The binder covered a patch on a TF-B3 domain-containing protein from Citrus, where a phenylalanine and a tryptophan sat among polar strand and loop residues, with an arginine and an isoleucine nearby. The binder was an antibody Fv, and its residues are marked heavy or light and numbered sequentially along each chain. Every structure and every verdict on binding here came from prediction, with nothing measured.

Target sequence: MPERFKNKIEEMGGSKVVRVIQKQLFWCDTTNQNNRLSIPFKQIENNFLEPEEKQWVVDREKPMENVKLIEPCLNKVTEVTLKKWKMSSTTLNLITTWHKEVLCNAANQLQIGSTVQLYAFRLAHNNNELCFALVNLDLVN

Starting antibody: VH: EVQLQQSGPELVKPGASVKISCKASGYTFTYSSMHWVKQSHGKSLEWVGYTDLEDGSTGYNQKFKSKATLTLDNSSRTAYMELRSLTSEDSAVYYCVRMIETRRGRITFYWGQGTTLTVSS VL: DIKMTQSPSSMYASLGERVTITCKASQGIKNLLSWFQQKPGKSPKTLIYRASRLEDGVPSRFSGSGSGQDYSLTISSLEYEDMGIYYCLQLYSDPLTFGAGTKLELK

Co-folded model of the target and the binder:
Amino acid sequence: MPERFKNKIEEMGGSKVVRVIQKQLFWCDTTNQNNRLSIPFKQIENNFLEPEEKQWVVDREKPMENVKLIEPCLNKVTEVTLKKWKMSSTTLNLITTWHKEVLCNAANQLQIGSTVQLYAFRLAHNNNELCFALVNLDLVN
Amino acid sequence: EVQLQQSGPELVKPGASVKISCKASGYTFTYSSMHWVKQSHGKSLEWVGYTDLEDGSTGYNQKFKSKATLTLDNSSRTAYMELRSLTSEDSAVYYCVRMIETRRGRITFYWGQGTTLTVSS
Amino acid sequence: DIKMTQSPSSMYASLGERVTITCKASQGIKNLLSWFQQKPGKSPKTLIYRASRLEDGVPSRFSGSGSGQDYSLTISSLEYEDMGIYYCLQLYSDPLTFGAGTKLELK
């Protein structure tokens, strides 16, 4: 994880940082109609959900709304929805605001083929709230 | 080598529906999506929509949203396009087109052989 | 929707001639453009991806260039087998949109 992101997470009071996935953005991650970042279950590197959250999102297939995400540019924290899709394969997805607020934010420099890392962390002072940070490894400073 | 085998030609009456299949073969190393393209009068190409082959999600060109339904049978590796309420304007060659993306940044397309649809009274 | 204006719509050229086909996008597409060739009676085949990258098995006489809104496909020395229809496609934004095609015929 870049030092800039560690500092930002610390400023927010975040802890328990784990990497969820490293992946290349594919065309379907960039479409307005899908409006989602796909997180295939088979590619998840670390468990990042607490038992109650897993029951809500994975077992009951309910959305977890208003989850904070630190954008690649660091200047913006947006809220995304985490939801399981069970279609031809099983995925977790960041939806609702993904395309407009994250992908289309020019400061993030996201495009097809960008390599990104998604991290999850916790805000202990706010009832151990789940948050994300999205790192664009191809971002030029 | 990636190969796409489409179902055979269709001759149908106005008002009917048709379901065109596209079976994918070959090993893939990356995400891929299946797209559908209409070719009219041997030249004009129009994108109909897509199915994500990893999660089965779909999207449509708004022009075709009321006309086409895209589905996926992942177990048989077969994508389908159903066209409904057919008119003579739907007569065309329809292609399935697999978009393949690699970690090396290659973005390429493999086209099926085409399915000729003739809508005639 | 991003409009792709392809020109010319048709052309005649002699063997060995340098041929250039252009596509102009109605907005910037960040080199997310592919070129296809469709020979008579066949399905289209990919020639170029990401505006300038040659697909495997495509002869080196084919090249692509451009950026932003303006793109071109060049055949450095036309051969008999190059006859057919050429298309550009932008994949920057849905809906995906094709150029109208360029029919290339030998004199």

At the start, both chains surrounded target W27. Heavy CDR-H2 reached target N34, R36 and S88, while the light chain met N32, Q33 and I112.

The first mutant was heavy S57G + light L32S. The serine had hydrogen-bonded to target N34, and the leucine had packed against I112. It scored below the starting design. No reliable pose emerged, though losing a hydroxyl and a hydrophobic contact together could explain the drop.

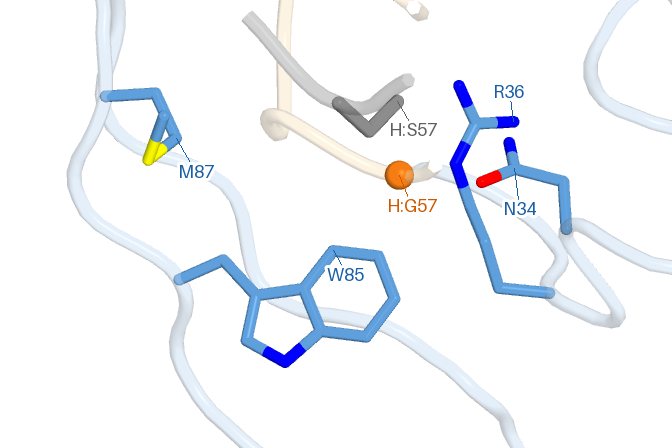
Heavy S57G near target N34, R36, W85 and M87, with the old side chain gray, the new one orange and target residues blue. In every panel, a dashed line is a polar contact in that particular model; some don't hold up in repeat predictions, and the text doesn't count them.

Next came heavy L53R + T58M with light L91F + D94E. The heavy residues had only grazed target S88 and N34. Light L91 had packed against W27 and bonded to it through its backbone, and light D94 had hydrogen-bonded to Q33 and the N32 backbone. The mutant was predicted to destabilize the complex greatly. Its placement was uncertain, and no single substitution could be blamed.

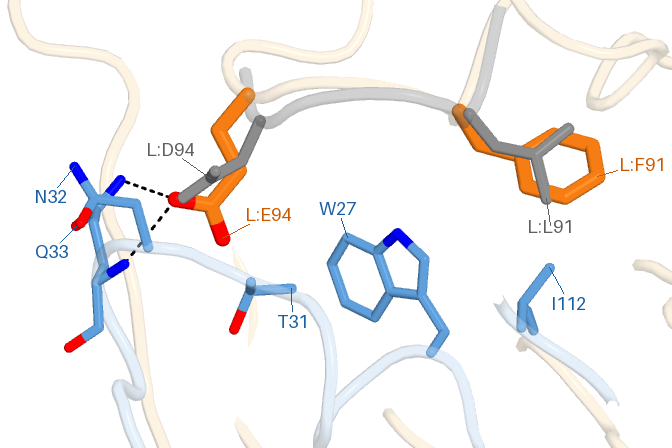
Light D94E and L91F beside target W27, T31, N32 and Q33.

Heavy E101Q + R104K altered CDR-H3, where the glutamate had lain against target F26 and W27 and bonded to the W27 backbone, and the arginine had brushed Q24. This mutant scored far above the start and became the best design so far. Q101 kept the F26 contact and bonded to the L25 backbone, while K104 had no consistent partner. Heavy Y31 gained a bond to the Q24 backbone, heavy S33 met F26 and heavy I107 met I112, although heavy N74 left S88. Removing a charge beside aromatic rings may have helped, but the substitutions were not tested separately.

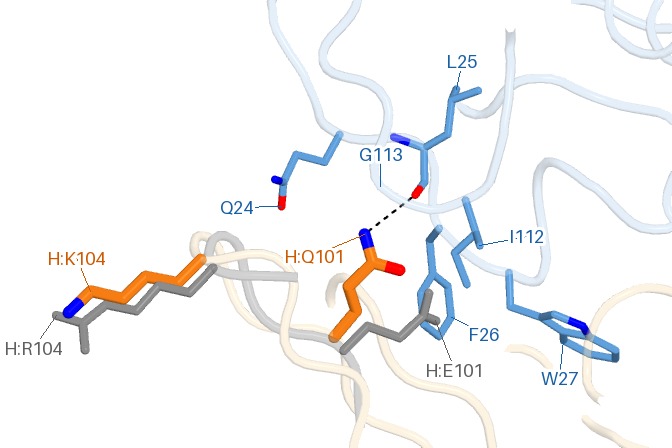
Heavy E101Q and R104K with target Q24, L25, F26 and W27.

Light L91T shortened the CDR-L3 side chain resting against target W27. It scored about level with the best design so far and was not kept. Threonine lost the packing but retained the backbone hydrogen bond, suggesting that this side chain's packing mattered little.

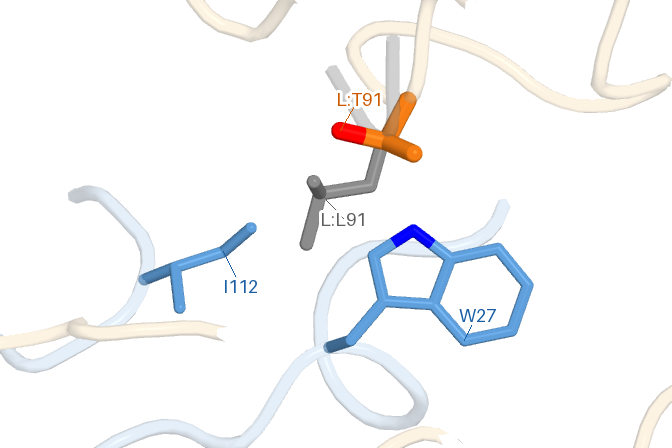
Light L91T near target W27 and I112.

Light L32R put a charge in place of the CDR-L1 leucine that lay against target I112. The mutant scored below the best design so far. Arginine packed against Q111 and I112 and bonded to the I112 backbone, but light L91 lost its hold on W27. New contacts elsewhere, including light D94 against W27, apparently did not compensate.

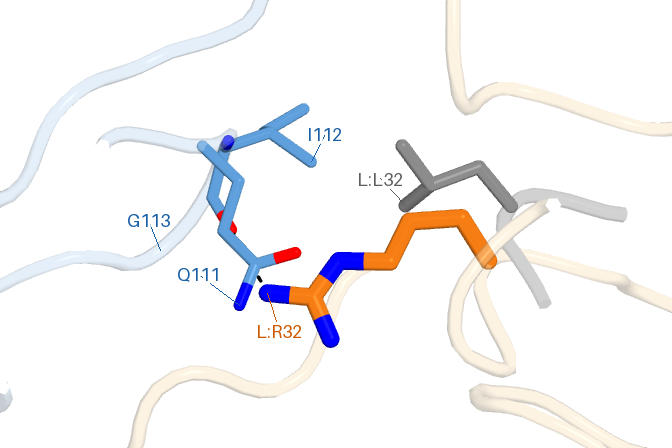
Light L32R with target Q111, I112 and G113.

Heavy Q101Y + light L32F introduced aromatic rings where glutamine had contacted target L25 and F26 and leucine had contacted I112. The pair was predicted to be strongly destabilizing. No trustworthy pose was available, so crowding by either ring remained a guess.

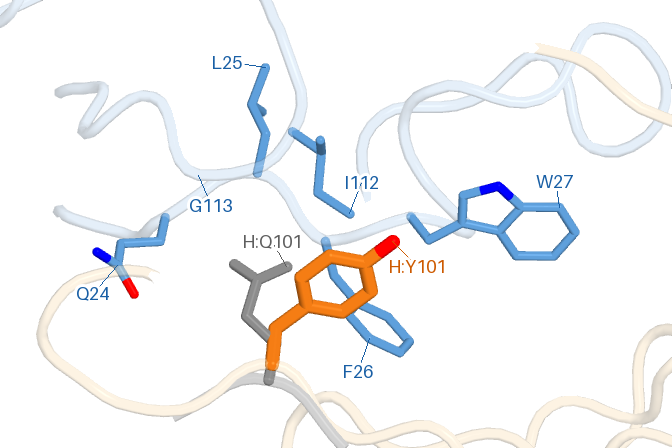
Heavy Q101Y overlaid on the earlier design's pose, near target Q24, L25, F26 and W27.

In heavy Y31V + S33L + D52S + T102S, the first two positions had touched target F26, with Y31 also bonding to the Q24 backbone. D52 had packed against C28 and formed a salt bridge with R36, and T102 had skimmed Q24. The mutant scored far below the best design so far. V31 kept F26 and L33 reached W27 and C28, but S52 had no lasting contact. Heavy Y50 lost its bond to T31, and heavy S57 its bond to N34. The added hydrophobic contact probably could not replace this polar network.

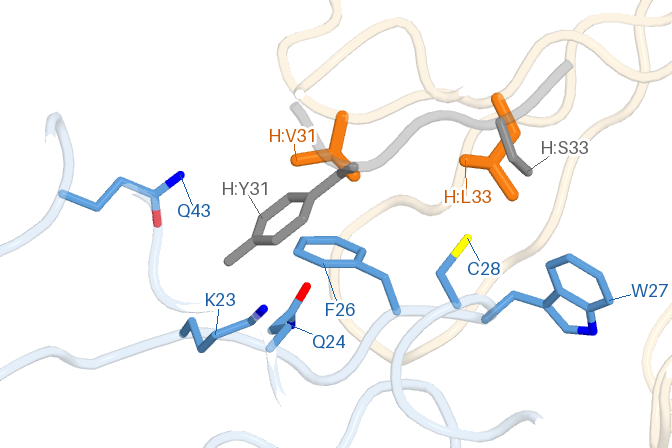
Heavy S33L and Y31V beside target Q24, F26, W27 and C28.

Heavy I100L changed a CDR-H3 residue with no persistent target contact. It was predicted to stabilize the complex and was carried forward. Leucine made no regular contact either, so the interface offered no explanation, though an effect on loop shape was possible.

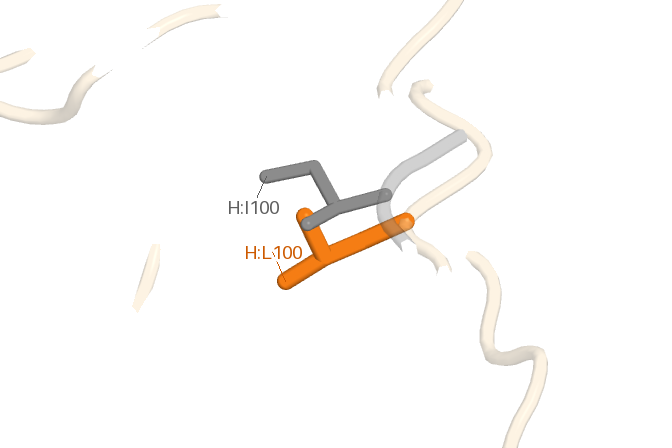
Heavy I100L, with no target residue close enough to be drawn.

Heavy R103G removed a long, charged side chain that had only brushed target Q24. The mutant scored about the same as the best design so far and was set aside. Glycine stayed marginally in touch with Q24, and light R50 lost its bond to the I112 backbone. Neither the arginine at heavy 103 nor that bond seemed essential.

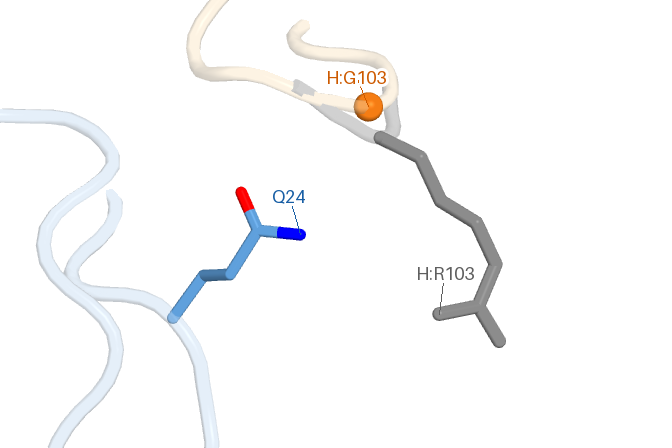
Heavy R103G near target Q24.

Heavy S32L enlarged a CDR-H1 residue at the fringe of target F26. This was predicted to destabilize the complex severely. Leucine still only grazed F26, so the contacts did not account for the loss. The position may have needed a small residue to support the loop.

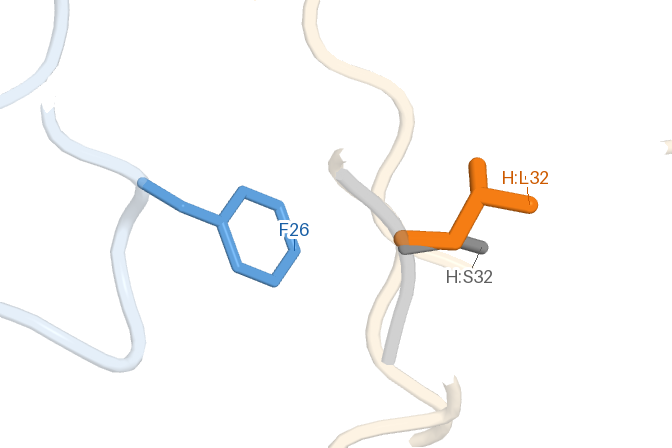
Heavy S32L near target F26.

Heavy Q101M + R103G + I107L was combined with light L91F. Q101 had bonded to the target L25 backbone and packed against F26, R103 had skimmed Q24, I107 had met I112, and light L91 had held W27. The mutant scored above the best design so far and replaced it, with all four substitutions kept. M101 gave up the hydrogen bond and lay against Q24 and F26, L107 stayed on I112, and light F91 kept only the backbone bond to W27. Light R50 and D94 lost contacts with I112 and T31, respectively. Flexible, nonpolar methionine plausibly suited F26, but its contribution was not isolated. R103G had been neutral alone, and light L91F had also appeared in a losing combination, a reminder that a group's result says little about each member.

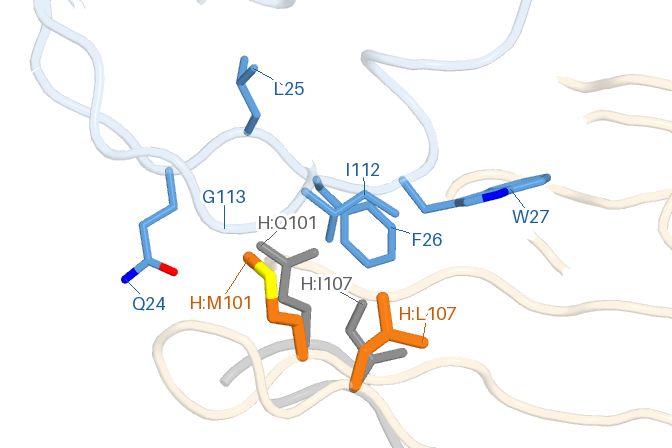
Heavy Q101M and I107L with target Q24, F26, W27 and I112.

Heavy S32T + Y50M + D52N + G59R followed. Y50 had packed against target W27 and C28 and hydrogen-bonded to T31 and N34, while D52 had met C28 and paired with R36. S32 and G59 had lightly touched F26 and Q33. The mutant fell far below the best design so far and could not be placed reliably. Losing the tyrosine's ring and hydroxyl along with the aspartate's charge was a likely cause.

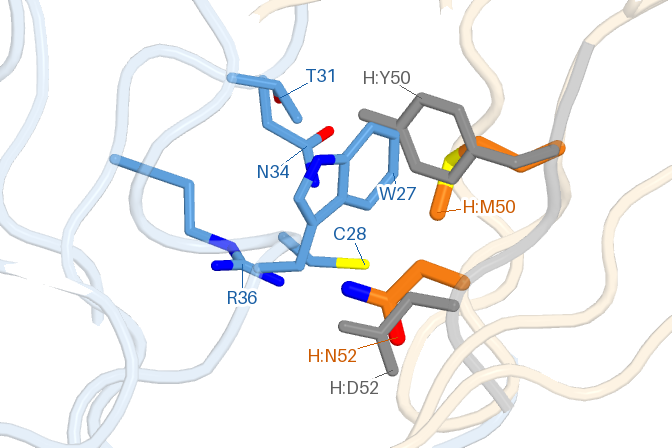
Heavy Y50M and D52N overlaid on the earlier design's pose, near target W27, C28, T31, N34 and R36.

Heavy Y31N + D55T replaced a tyrosine contacting target Q24 and F26 and an aspartate that paired with R36 and made a backbone bond to S88. The prediction was a less stable complex. N31 retained only F26, and T55 packed against W85 instead. Neighboring CDR-H2 residues found new hydrogen bonds, but heavy K104 lost a salt bridge to D138 and light D94 its bond to Q33. The lost charge pairs may have outweighed the gains.

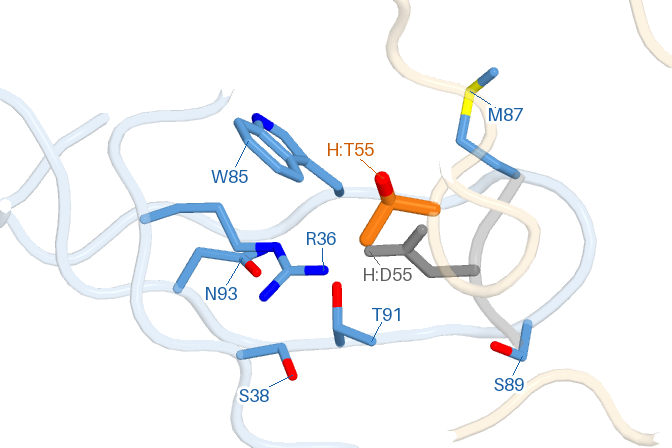
Heavy D55T beside target R36, S38, W85 and M87.

Heavy S32R + S33G + Y50F + G59E changed the serines beside target F26, the tyrosine spanning W27, C28, T31 and N34, and the glycine near Q33. It scored far below the best design so far. The antibody took a different pose, with R32 against target E65, E59 forming salt bridges to K62 and K86, F50 grazing K62, and G33 lacking a partner. Losing the tyrosine hydroxyl or enlarging position 32 could have upset the original fit.

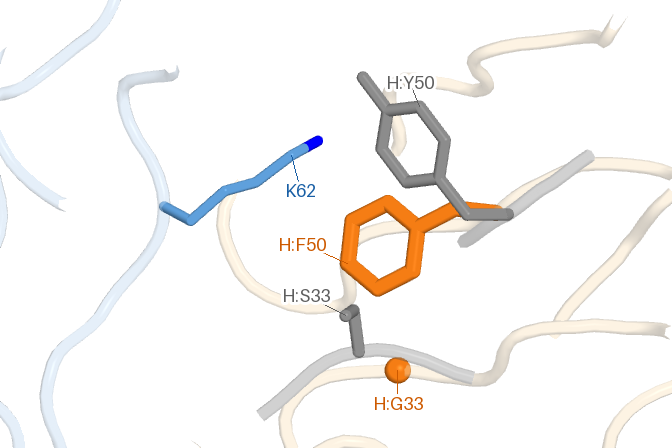
Heavy Y50F and S33G near target K62, with the earlier binder laid onto the mutant's pose.

Light K30N replaced a CDR-L1 lysine that had no sustained target contact. It was predicted to destabilize the complex greatly. The model gave no dependable pose, and the earlier contacts did not explain why.

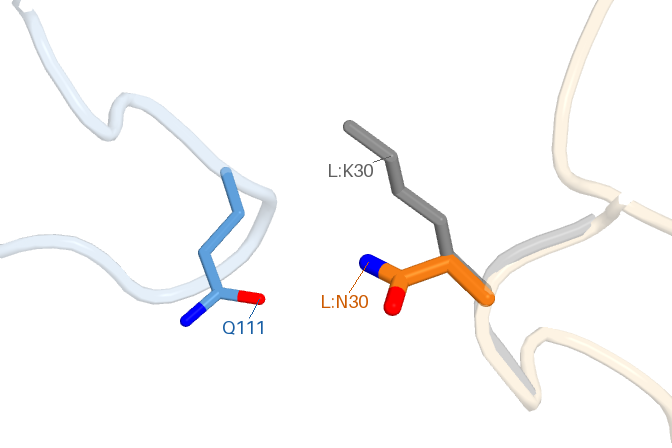
Light K30N overlaid on the earlier design's pose, near target Q111.

The best design overall carried heavy I100L + Q101M + R103G + R104K + I107L with light L91F, its methionine at 101 having come from glutamate by way of glutamine. It scored far above the start, with a confidently predicted interface.

Final antibody: VH: EVQLQQSGPELVKPGASVKISCKASGYTFTYSSMHWVKQSHGKSLEWVGYTDLEDGSTGYNQKFKSKATLTLDNSSRTAYMELRSLTSEDSAVYYCVRMLMTGKGRLTFYWGQGTTLTVSS VL: DIKMTQSPSSMYASLGERVTITCKASQGIKNLLSWFQQKPGKSPKTLIYRASRLEDGVPSRFSGSGSGQDYSLTISSLEYEDMGIYYCLQFYSDPLTFGAGTKLELK

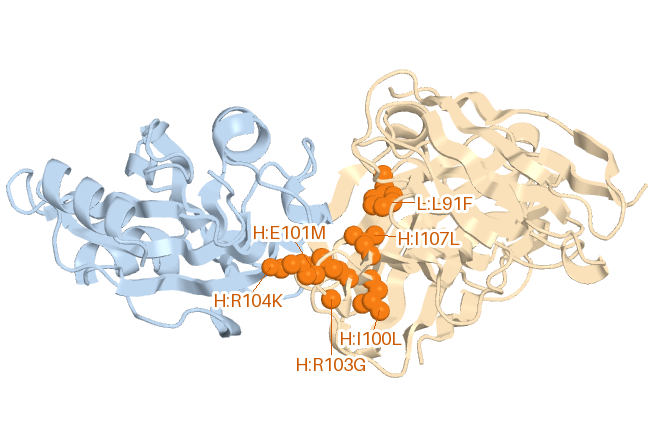
The whole final complex, with the target pale blue, the binder pale orange and side chains that differ from the start as orange spheres.

For this target, the predictions favored enclosing F26 and W27 with aromatic and nonpolar side chains, supplied by heavy Y31, H35, Y50, M99 and M101 and light L96. They favored leucines at light 32 and heavy 107 against target I112, and aspartates at heavy 52 and 55 facing R36. Hydroxyls on heavy Y50 and S57 served target T31 and N34, light D94 served N32 and Q33, and heavy K104 paired with D138. Much of this rested on modelled contacts and grouped substitutions. Light 91, bonding through its backbone, tolerated varied side chains, and heavy 103 could do without one.

The changes to avoid were a bulky residue at heavy 32, arginine at light 32 and asparagine at light 30. Combinations that removed heavy Y50 or either aspartate facing R36 also consistently lowered predicted binding.